# Mutating a minibinder against an Ascidiaceihabitans response regulatory domain-containing protein

Target sequence: MKCLIVEDDPQLCDILRALMEEMGHDAVCVHSIAAAMRKLACAKYELVVMEYQMPDGTTERLSDHVSMFCPNSRVIMITGNPVFIHGEHSVFTPGVDWLLRKPLPTRDLEALVSYAAKDVDHCPTAMMALP

Starting binder: MDEEELEAYAFELLRNIVRSIRKSFPPDERPSPSELFKAGLEKIRNYFESFDPEEYELSPEGSQAYLKLKEEILKLLDEDPGKFEELIRRDLGQ

Predicted starting complex, target first:
Amino acid sequence: MKCLIVEDDPQLCDILRALMEEMGHDAVCVHSIAAAMRKLACAKYELVVMEYQMPDGTTERLSDHVSMFCPNSRVIMITGNPVFIHGEHSVFTPGVDWLLRKPLPTRDLEALVSYAAKDVDHCPTAMMALP
Amino acid sequence: MDEEELEAYAFELLRNIVRSIRKSFPPDERPSPSELFKAGLEKIRNYFESFDPEEYELSPEGSQAYLKLKEEILKLLDEDPGKFEELIRRDLGQ
């Protein structure tokens, strides 16, 4: 699976990339929303792992972009913001498949990445009654 | 791109974001097709209105193509939103 990691902390991004590679996936790190948009314009990614708060804004516009133009991509959003009530924010944040809070629970991330790898084939429509 | 192709593309973008919004709700709490259409349309409008290709360092050719697409998509969605709502209702009611 090809993964895009959107995280401004280069050390955390390297940890996330190493985790994806240990699971047998290819990962690309970017450190801004602008860099993420450029990567999405040039390549397809089955998984996007994005930090909510980036130096150049929040990633809601990036998740909207993925929703519209990359319907077969899955999105894990990571947030340190305690104001977000998980259920309420996910109700109005399209293109986010899973939300994780910091400090990042590595086992939960690994499980979600494994689940996403099995569910990569397309947008859930007529087939989605059970998965 | 001719008008029919542009309409199909606009519908595809709208369908994609509407289905994404729908998926973010538990099955027993999903909004109506009309509510989903309005939310999806608002998301598309906000996305295109806030997009600045210079901000993302696209090539001059890529930037020009994208700005033209933005203008054409928003014009179609604003001219006859009822057409797109009917298409969404049919897609969601499958």

All structures and outcomes described here were predicted by computer, and none was measured in an experiment.

## Variant 1

The binder mutations Leu13→His + Ile17→Glu + Arg19→Leu + Ser24→Gly were expected to hurt badly relative to the starting design. On the binder's first helix, Leu13 had rested against target Met68 and Phe69, and Ile17 against Met68, whereas Arg19 and Ser24 had made little or no contact. The variant had no reliable predicted pose. Placing polar groups against a nonpolar patch was a plausible cause, although glycine could also have loosened the helix.

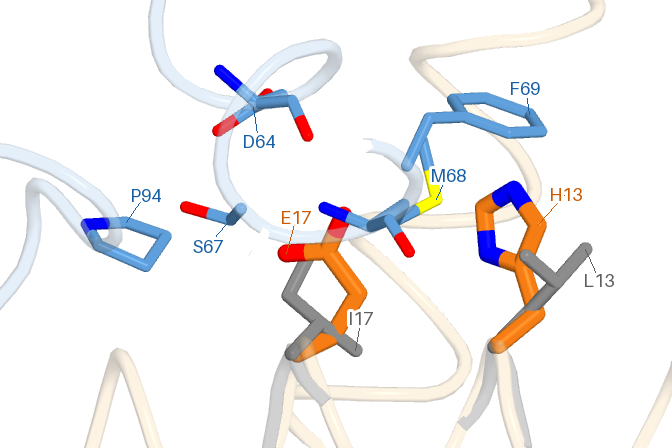
Leu13→His and Ile17→Glu near target Met68 and Phe69, overlaid on the earlier pose, with old side chains gray, new ones orange and target residues blue. Here and below, any dashes link polar atoms that lie close in one sampled model; a bond that most other predictions lack is treated as absent in the text.

## Variant 2

Leu13→Asn + Lys43→Phe + Tyr47→Met + Tyr56→Asn was far inferior to the start by the score, and could not be placed with confidence. On the binder's second helix, Lys43 had formed a salt bridge with target Asp64, while Tyr47 had covered target Arg61, His65, Met68 and Phe69 and hydrogen-bonded to His65. Phenylalanine lacks the charge for the first role and methionine the ring and hydroxyl for the second, but any of the mutations could have contributed.

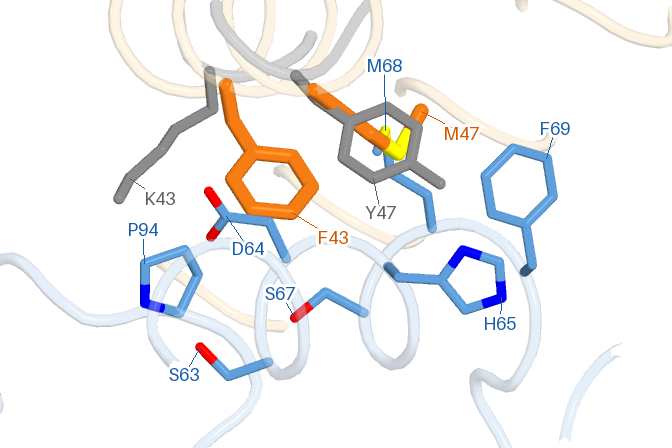
Tyr47→Met and Lys43→Phe near target Asp64, His65 and Met68, overlaid on the earlier pose.

## Variant 3

For Phe25→Leu + Phe48→Tyr + Tyr56→Gln + Glu57→Val, the predicted effect was strongly negative. In a binder loop, Tyr56 had lain against target Ala34 and Met37 and hydrogen-bonded to Arg61, and its neighbor Glu57 had paired with target Arg38. Binder Phe25 had touched target Val91. No dependable pose remained, perhaps because the loop lost an aromatic ring and a charge together.

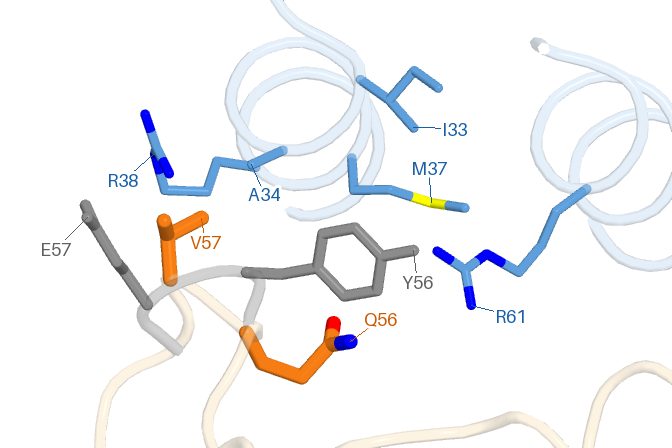
Tyr56→Gln and Glu57→Val near target Ala34, Met37, Arg38 and Arg61, overlaid on the earlier pose.

## Variant 4

Tyr9→Val + Leu13→Val + Lys43→Tyr + Phe48→Ile scored far below the start, with an uncertain binding mode. Binder Tyr9 and Phe48 had only grazed target Phe69. The likelier costs were at position 13, where valine has less reach than leucine and suits a helix less well, and at position 43, where tyrosine could not form a salt bridge with target Asp64.

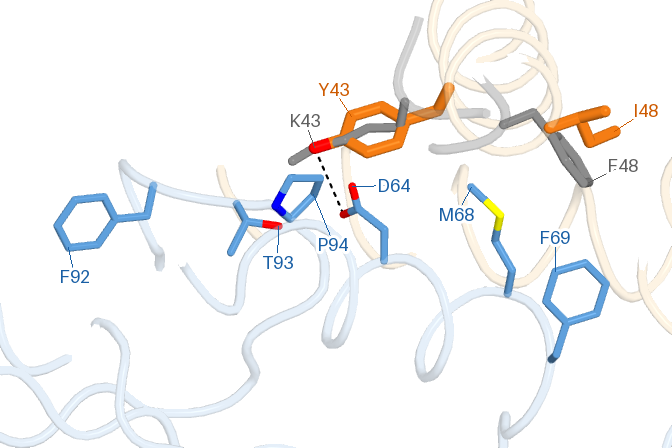
Lys43→Tyr and Phe48→Ile with target Asp64, Met68, Phe69 and Pro94.

## Variant 5

The pair Leu13→Gln + Ser20→Asp was expected to hurt severely. Binder Ser20 had hydrogen-bonded to target Ser67 and the backbone of Gly95. Aspartate brought a charge that is costly to bury, while glutamine put a polar amide against target Met68 and Phe69. Either could have explained why no convincing complex was modelled.

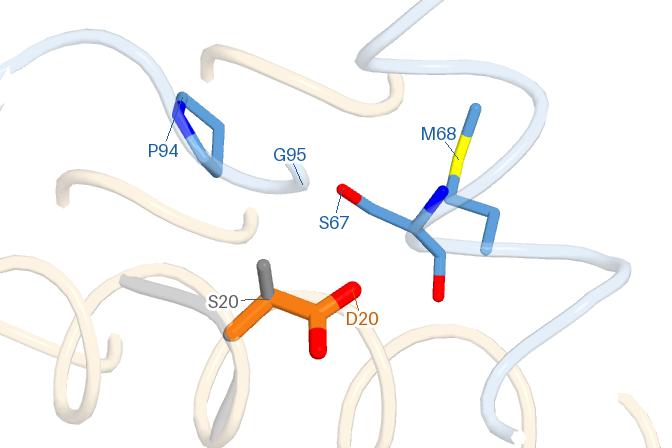
Ser20→Asp near target Ser67, Pro94 and Gly95, overlaid on the earlier pose.

## Variant 6

Ile17→Met + Ile21→Leu + Tyr47→Arg + Tyr56→Phe had a large negative predicted effect and yielded no trustworthy pose. The binder's isoleucines, which had contacted target Met68 and Pro94 respectively, were replaced conservatively, and phenylalanine removed only the hydroxyl of Tyr56. The most drastic change was at position 47, where a flexible cation replaced a ring that had lain beside the positively charged target Arg61.

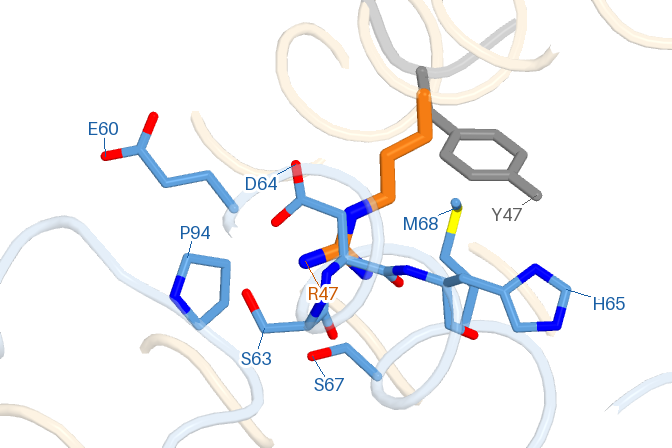
Tyr47→Arg near target Asp64, His65 and Met68, overlaid on the earlier pose.

## Variant 7

By the score, Tyr9→Phe + Arg19→Asp + Ser24→Asp + Lys43→Gln was much inferior to the start. Of these binder residues, only Lys43 had made substantial contact, with target Asp64 and Pro94. Neutralizing it while adding aspartates made the binder more negative, which may have been unfavorable near target Asp64 and Asp97. The pose was too uncertain to confirm this.

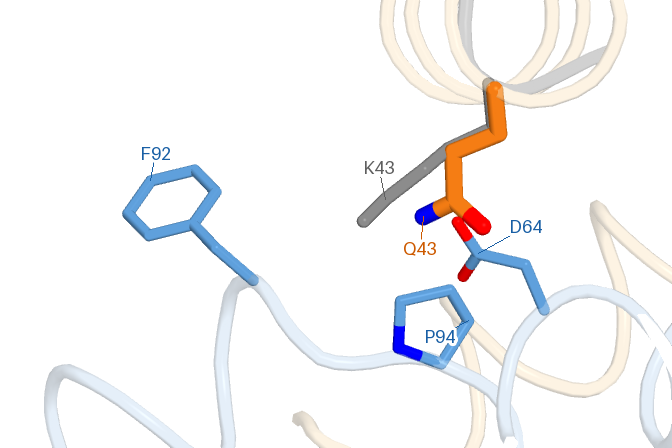
Lys43→Gln near target Asp64, Phe92 and Pro94, overlaid on the earlier pose.

## Variant 8

Arg19→Gln + Ile21→Leu + Lys43→Met + Glu57→Asp was also predicted to hurt greatly, and left the binder without a well-defined position. Methionine resembles the nonpolar stem of lysine but cannot pair with target Asp64, and aspartate shortened the binder's reach toward target Arg38. The result suggested that shape alone was insufficient at position 43, though that mutation was not isolated.

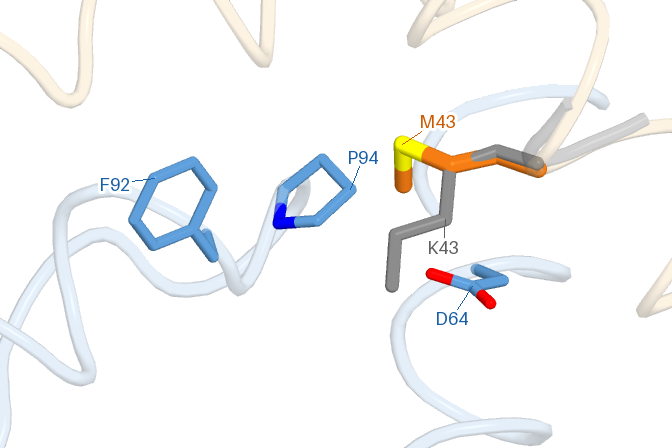
Lys43→Met near target Asp64, Phe92 and Pro94, overlaid on the earlier pose.

## Variant 9

The predicted effect of Ser20→Leu + Lys23→Arg + Glu55→Phe + Glu57→Ala was sharply negative. Binder Glu55 and Glu57 had formed salt bridges with target Arg61 and Arg38, and neither replacement was charged. Arginine kept the charge with which binder Lys23 had met target Asp97, but leucine may have crowded the site beside target Ser67. No credible pose emerged, so the starting design remained the best so far.

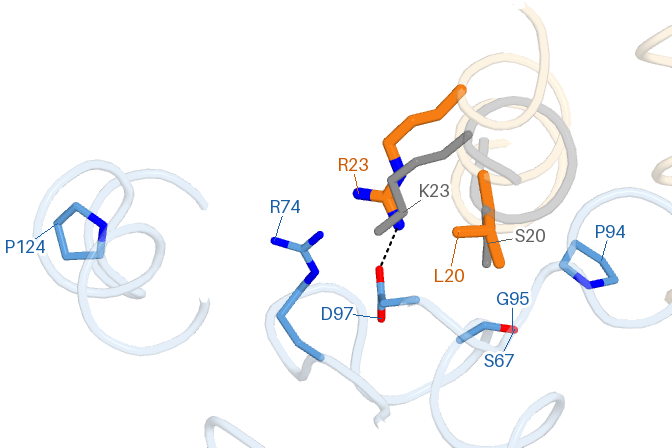
Ser20→Leu and Lys23→Arg with target Ser67, Arg74, Gly95 and Asp97.

## Variant 10

Ile17→Met + Ser24→Trp was superior to the start by the score. Binder Ser24 had merely brushed target Ser90 and Val91, whereas tryptophan spread over the target loop at His89, Phe92, Thr93 and Pro94 and hydrogen-bonded to the Thr93 backbone. Binder Met17 kept the contact with target Met68 and extended to Asp64 and Ser67.

Binder Ile21 and Lys43 now also reached target Phe92, although contacts with target Val91 and Gly95 and the hydrogen bond from binder Ser50 to target Arg61 were lost. Fuller coverage of the loop probably outweighed these losses. Both mutations were carried forward.

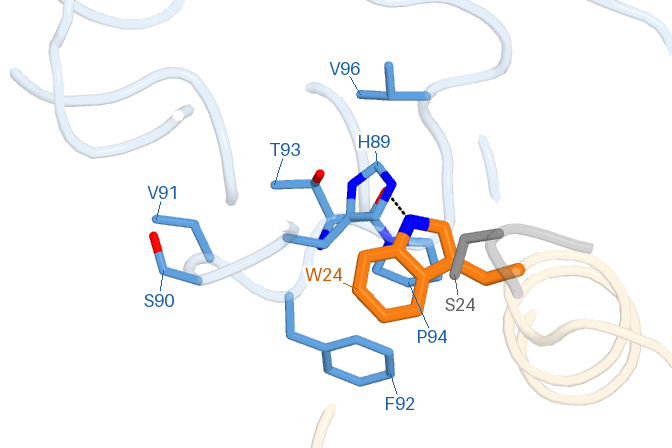
Ser24→Trp with target His89, Phe92, Thr93 and Pro94.

## Variant 11

Lys38→Arg + Glu57→Gly was essentially level with the best design so far. Binder position 38 made no lasting contact with either side chain. Glycine gave up the salt bridge to target Arg38, while the hydrogen bonds to target Arg61 were rearranged. That salt bridge therefore appeared dispensable in this setting, possibly because exposed ion pairs compete with water. Neither mutation was kept.

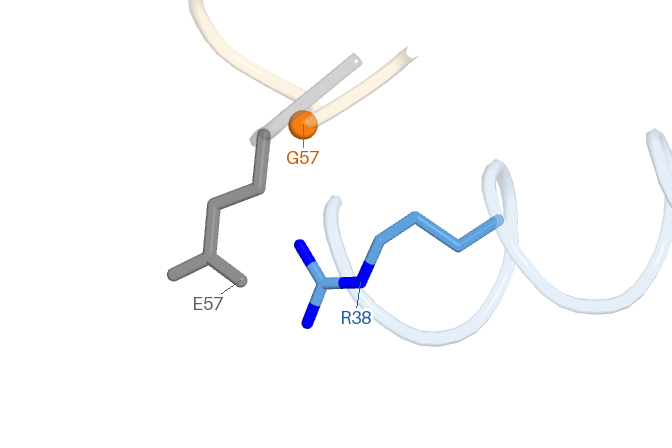
Glu57→Gly beside target Arg38.

## Variant 12

Glu5→His + Leu13→Ser + Tyr47→Arg + Phe51→Met was expected to hurt heavily, and the model could not settle on a pose. Binder Glu5 had lain outside the interface, but Leu13 and Tyr47 had both covered target Met68 and Phe69, and Phe51 had rested on target Met37 and Arg61. Removing so much nonpolar and aromatic surface from the target's helices was the probable cause.

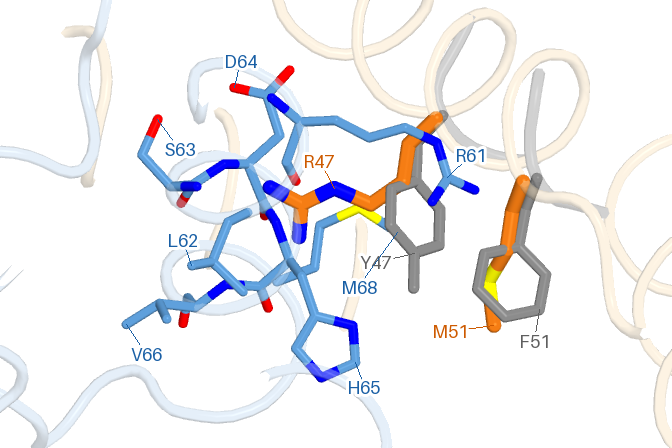
Tyr47→Arg and Phe51→Met near target Arg61, His65 and Met68, overlaid on the earlier pose.

## Variant 13

Tyr9→Leu + Ser50→Gly + Leu58→Phe + Pro81→Arg had a positive predicted effect. Binder Leu58 had made no sustained contact, but phenylalanine reached target Met37 and Arg38, whose long side chains offer a good surface for a ring. Binder Gly50 hydrogen-bonded to target Arg61 through its backbone, and Leu9 and Arg81 stayed clear of the target.

Contacts with target Ser67 were lost, as was that between binder Phe48 and target Met68. The new ring was the most visible gain, but the credit could not be divided. This variant became the best design so far.

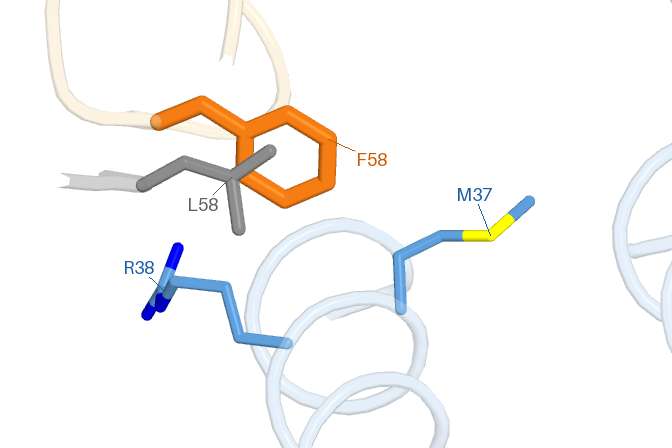
Leu58→Phe with target Met37 and Arg38.

## Variant 14

Ile21→Glu + Phe58→Tyr proved far inferior by the score. Binder Ile21 had nestled against target Phe92 and Pro94, whereas glutamate scarcely reached Pro94, and binder Ser20 and Trp24 lost their packing on that proline too. Binder Tyr58 did not retain the contacts with target Met37 and Arg38. Both nonpolar sites seemed to accommodate added polarity poorly, although their separate costs were unknown.

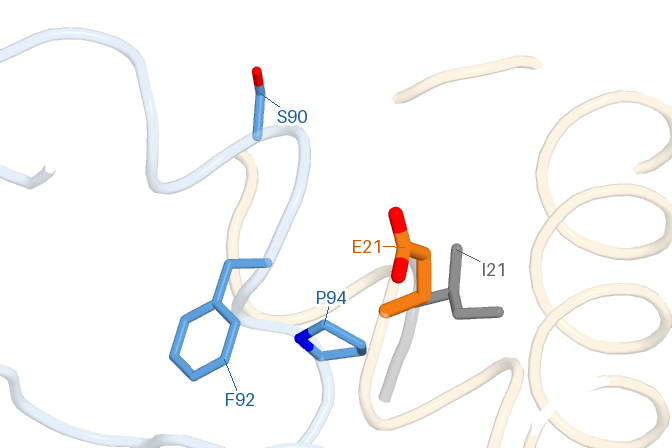
Ile21→Glu with target Ser90, Phe92 and Pro94.

## Variant 15

A strongly negative effect was predicted for Leu13→Ile + Ser20→Leu + Tyr47→Ser + Phe51→Gln, which produced no reliable complex. Serine was too small to replace the ring of binder Tyr47 across target Arg61, His65, Met68 and Phe69, and leucine again added bulk at position 20, now against target Pro94. These changes obscured whether isoleucine could serve at position 13. Binder Phe51 had only skimmed target Arg61.

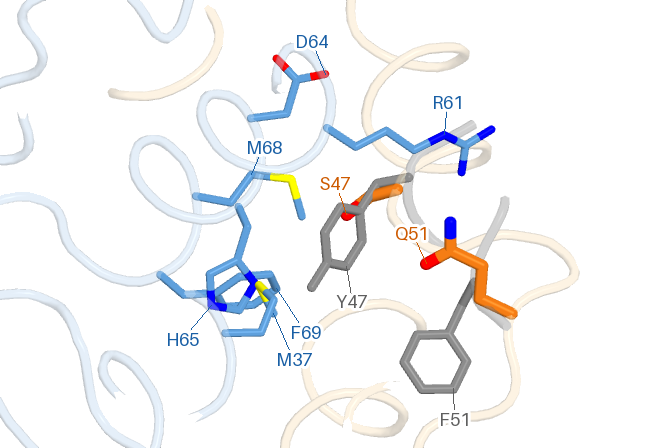
Tyr47→Ser and Phe51→Gln with target Met37, Arg61, His65 and Met68.

## Variant 16

Ile21→Leu + Lys23→Arg + Trp24→Ser + Lys43→Arg was expected to hurt. Binder Ser24 held none of tryptophan's contacts with the target loop, and Leu21 and Arg43 kept target Pro94 but lost Phe92. Binder Arg23 gained a salt bridge to target Asp97, though it lay near the like-charged Arg74. Binder Ser20 regained its original hydrogen bonds, yet these apparently did not compensate for uncovering the loop.

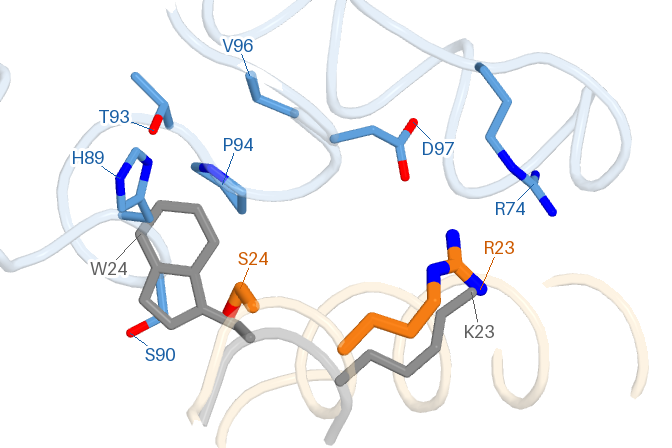
Trp24→Ser and Lys23→Arg with target Arg74, His89, Pro94 and Asp97.

## Variant 17

Ser20→Ala + Trp24→Met made no appreciable difference to the score. Binder Ala20 sat against target Pro94 as serine had, suggesting that small size mattered more there than the hydroxyl. Binder Met24 retained target His89 and Pro94, so a long nonpolar chain seemed able to stand in for tryptophan. Packing on target Phe92 receded, while binder Phe51 gained contact with target Met37 and Arg61. The pair was not adopted.

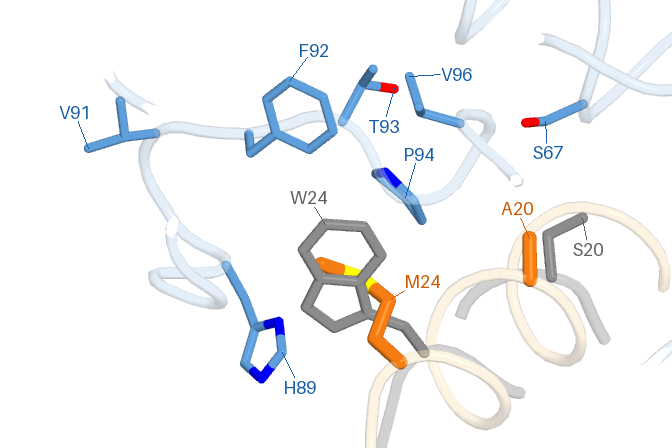
Trp24→Met and Ser20→Ala with target Ser67, His89, Phe92 and Pro94.

## Variant 18

Lys43→Arg + Ile44→Ala + Leu76→Phe + Arg89→Glu was expected to help, and was retained. Like lysine, binder Arg43 paired with target Asp64, packed against Phe92 and Pro94, and hydrogen-bonded to the Phe92 backbone, though it lost a salt bridge to Glu60. Binder Ala44 largely withdrew from target Met68, while binder Phe48 gained Met68 and Phe69, perhaps using the vacated space. Binder Trp24 lost target His89.

The mutations in the binder's third helix touched nothing on the target, so contacts could not explain any part they played. Arg43 had also appeared in the inferior variant 16 and could not be credited alone.

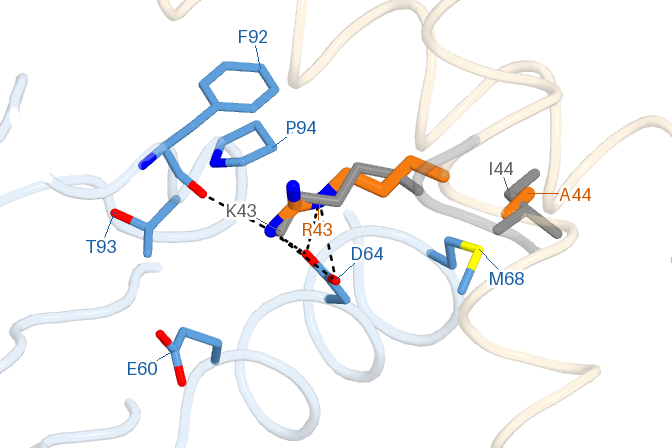
Lys43→Arg and Ile44→Ala with target Glu60, Asp64, Met68, Phe92 and Pro94.

## The resulting design and what the target favors

Variant 18 was the best design overall, far superior to the start by the score and with a confidently predicted interface. It combined the mutations of variants 10, 13 and 18.

Final binder: MDEEELEALAFELLRNMVRSIRKWFPPDERPSPSELFKAGLERARNYFEGFDPEEYEFSPEGSQAYLKLKEEILKFLDEDRGKFEELIERDLGQ

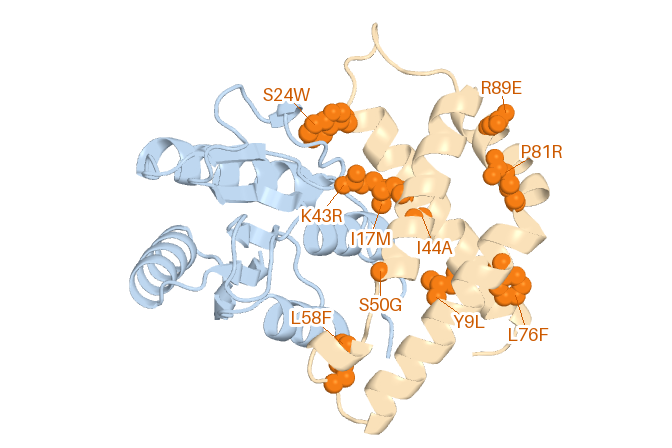
The final complex, with the target pale blue, the binder pale orange and side chains that differ from the start shown as orange spheres.

The predictions favored nonpolar coverage of target Met68 and Phe69 by binder Leu13, Met17 and Phe48, with Tyr47 packing on Met68 and hydrogen-bonding to target His65. Binder Asn16 added a hydrogen bond to the Met68 backbone. At target Phe92 and Pro94, they favored a small residue at binder position 20, isoleucine at 21, and a large nonpolar side chain, tryptophan or methionine, at 24. Binder position 43 was best served by lysine or arginine, pairing with target Asp64 while packing against that loop. Around target Ala34, Met37 and Arg38, the preferred binder residues were aromatic: Phe51, Tyr56 and Phe58.

The predictions argued against replacing binder Leu13, Tyr47 or Tyr56, removing the positive charge at 43, placing leucine or aspartate at 20, or introducing a charge at 17 or 21. Each of these changes came with other mutations, so the evidence lay in the overall pattern. Losing the salt bridge at binder position 57 or the hydrogen bonds at 20 was tolerated in designs that kept the nonpolar patches covered.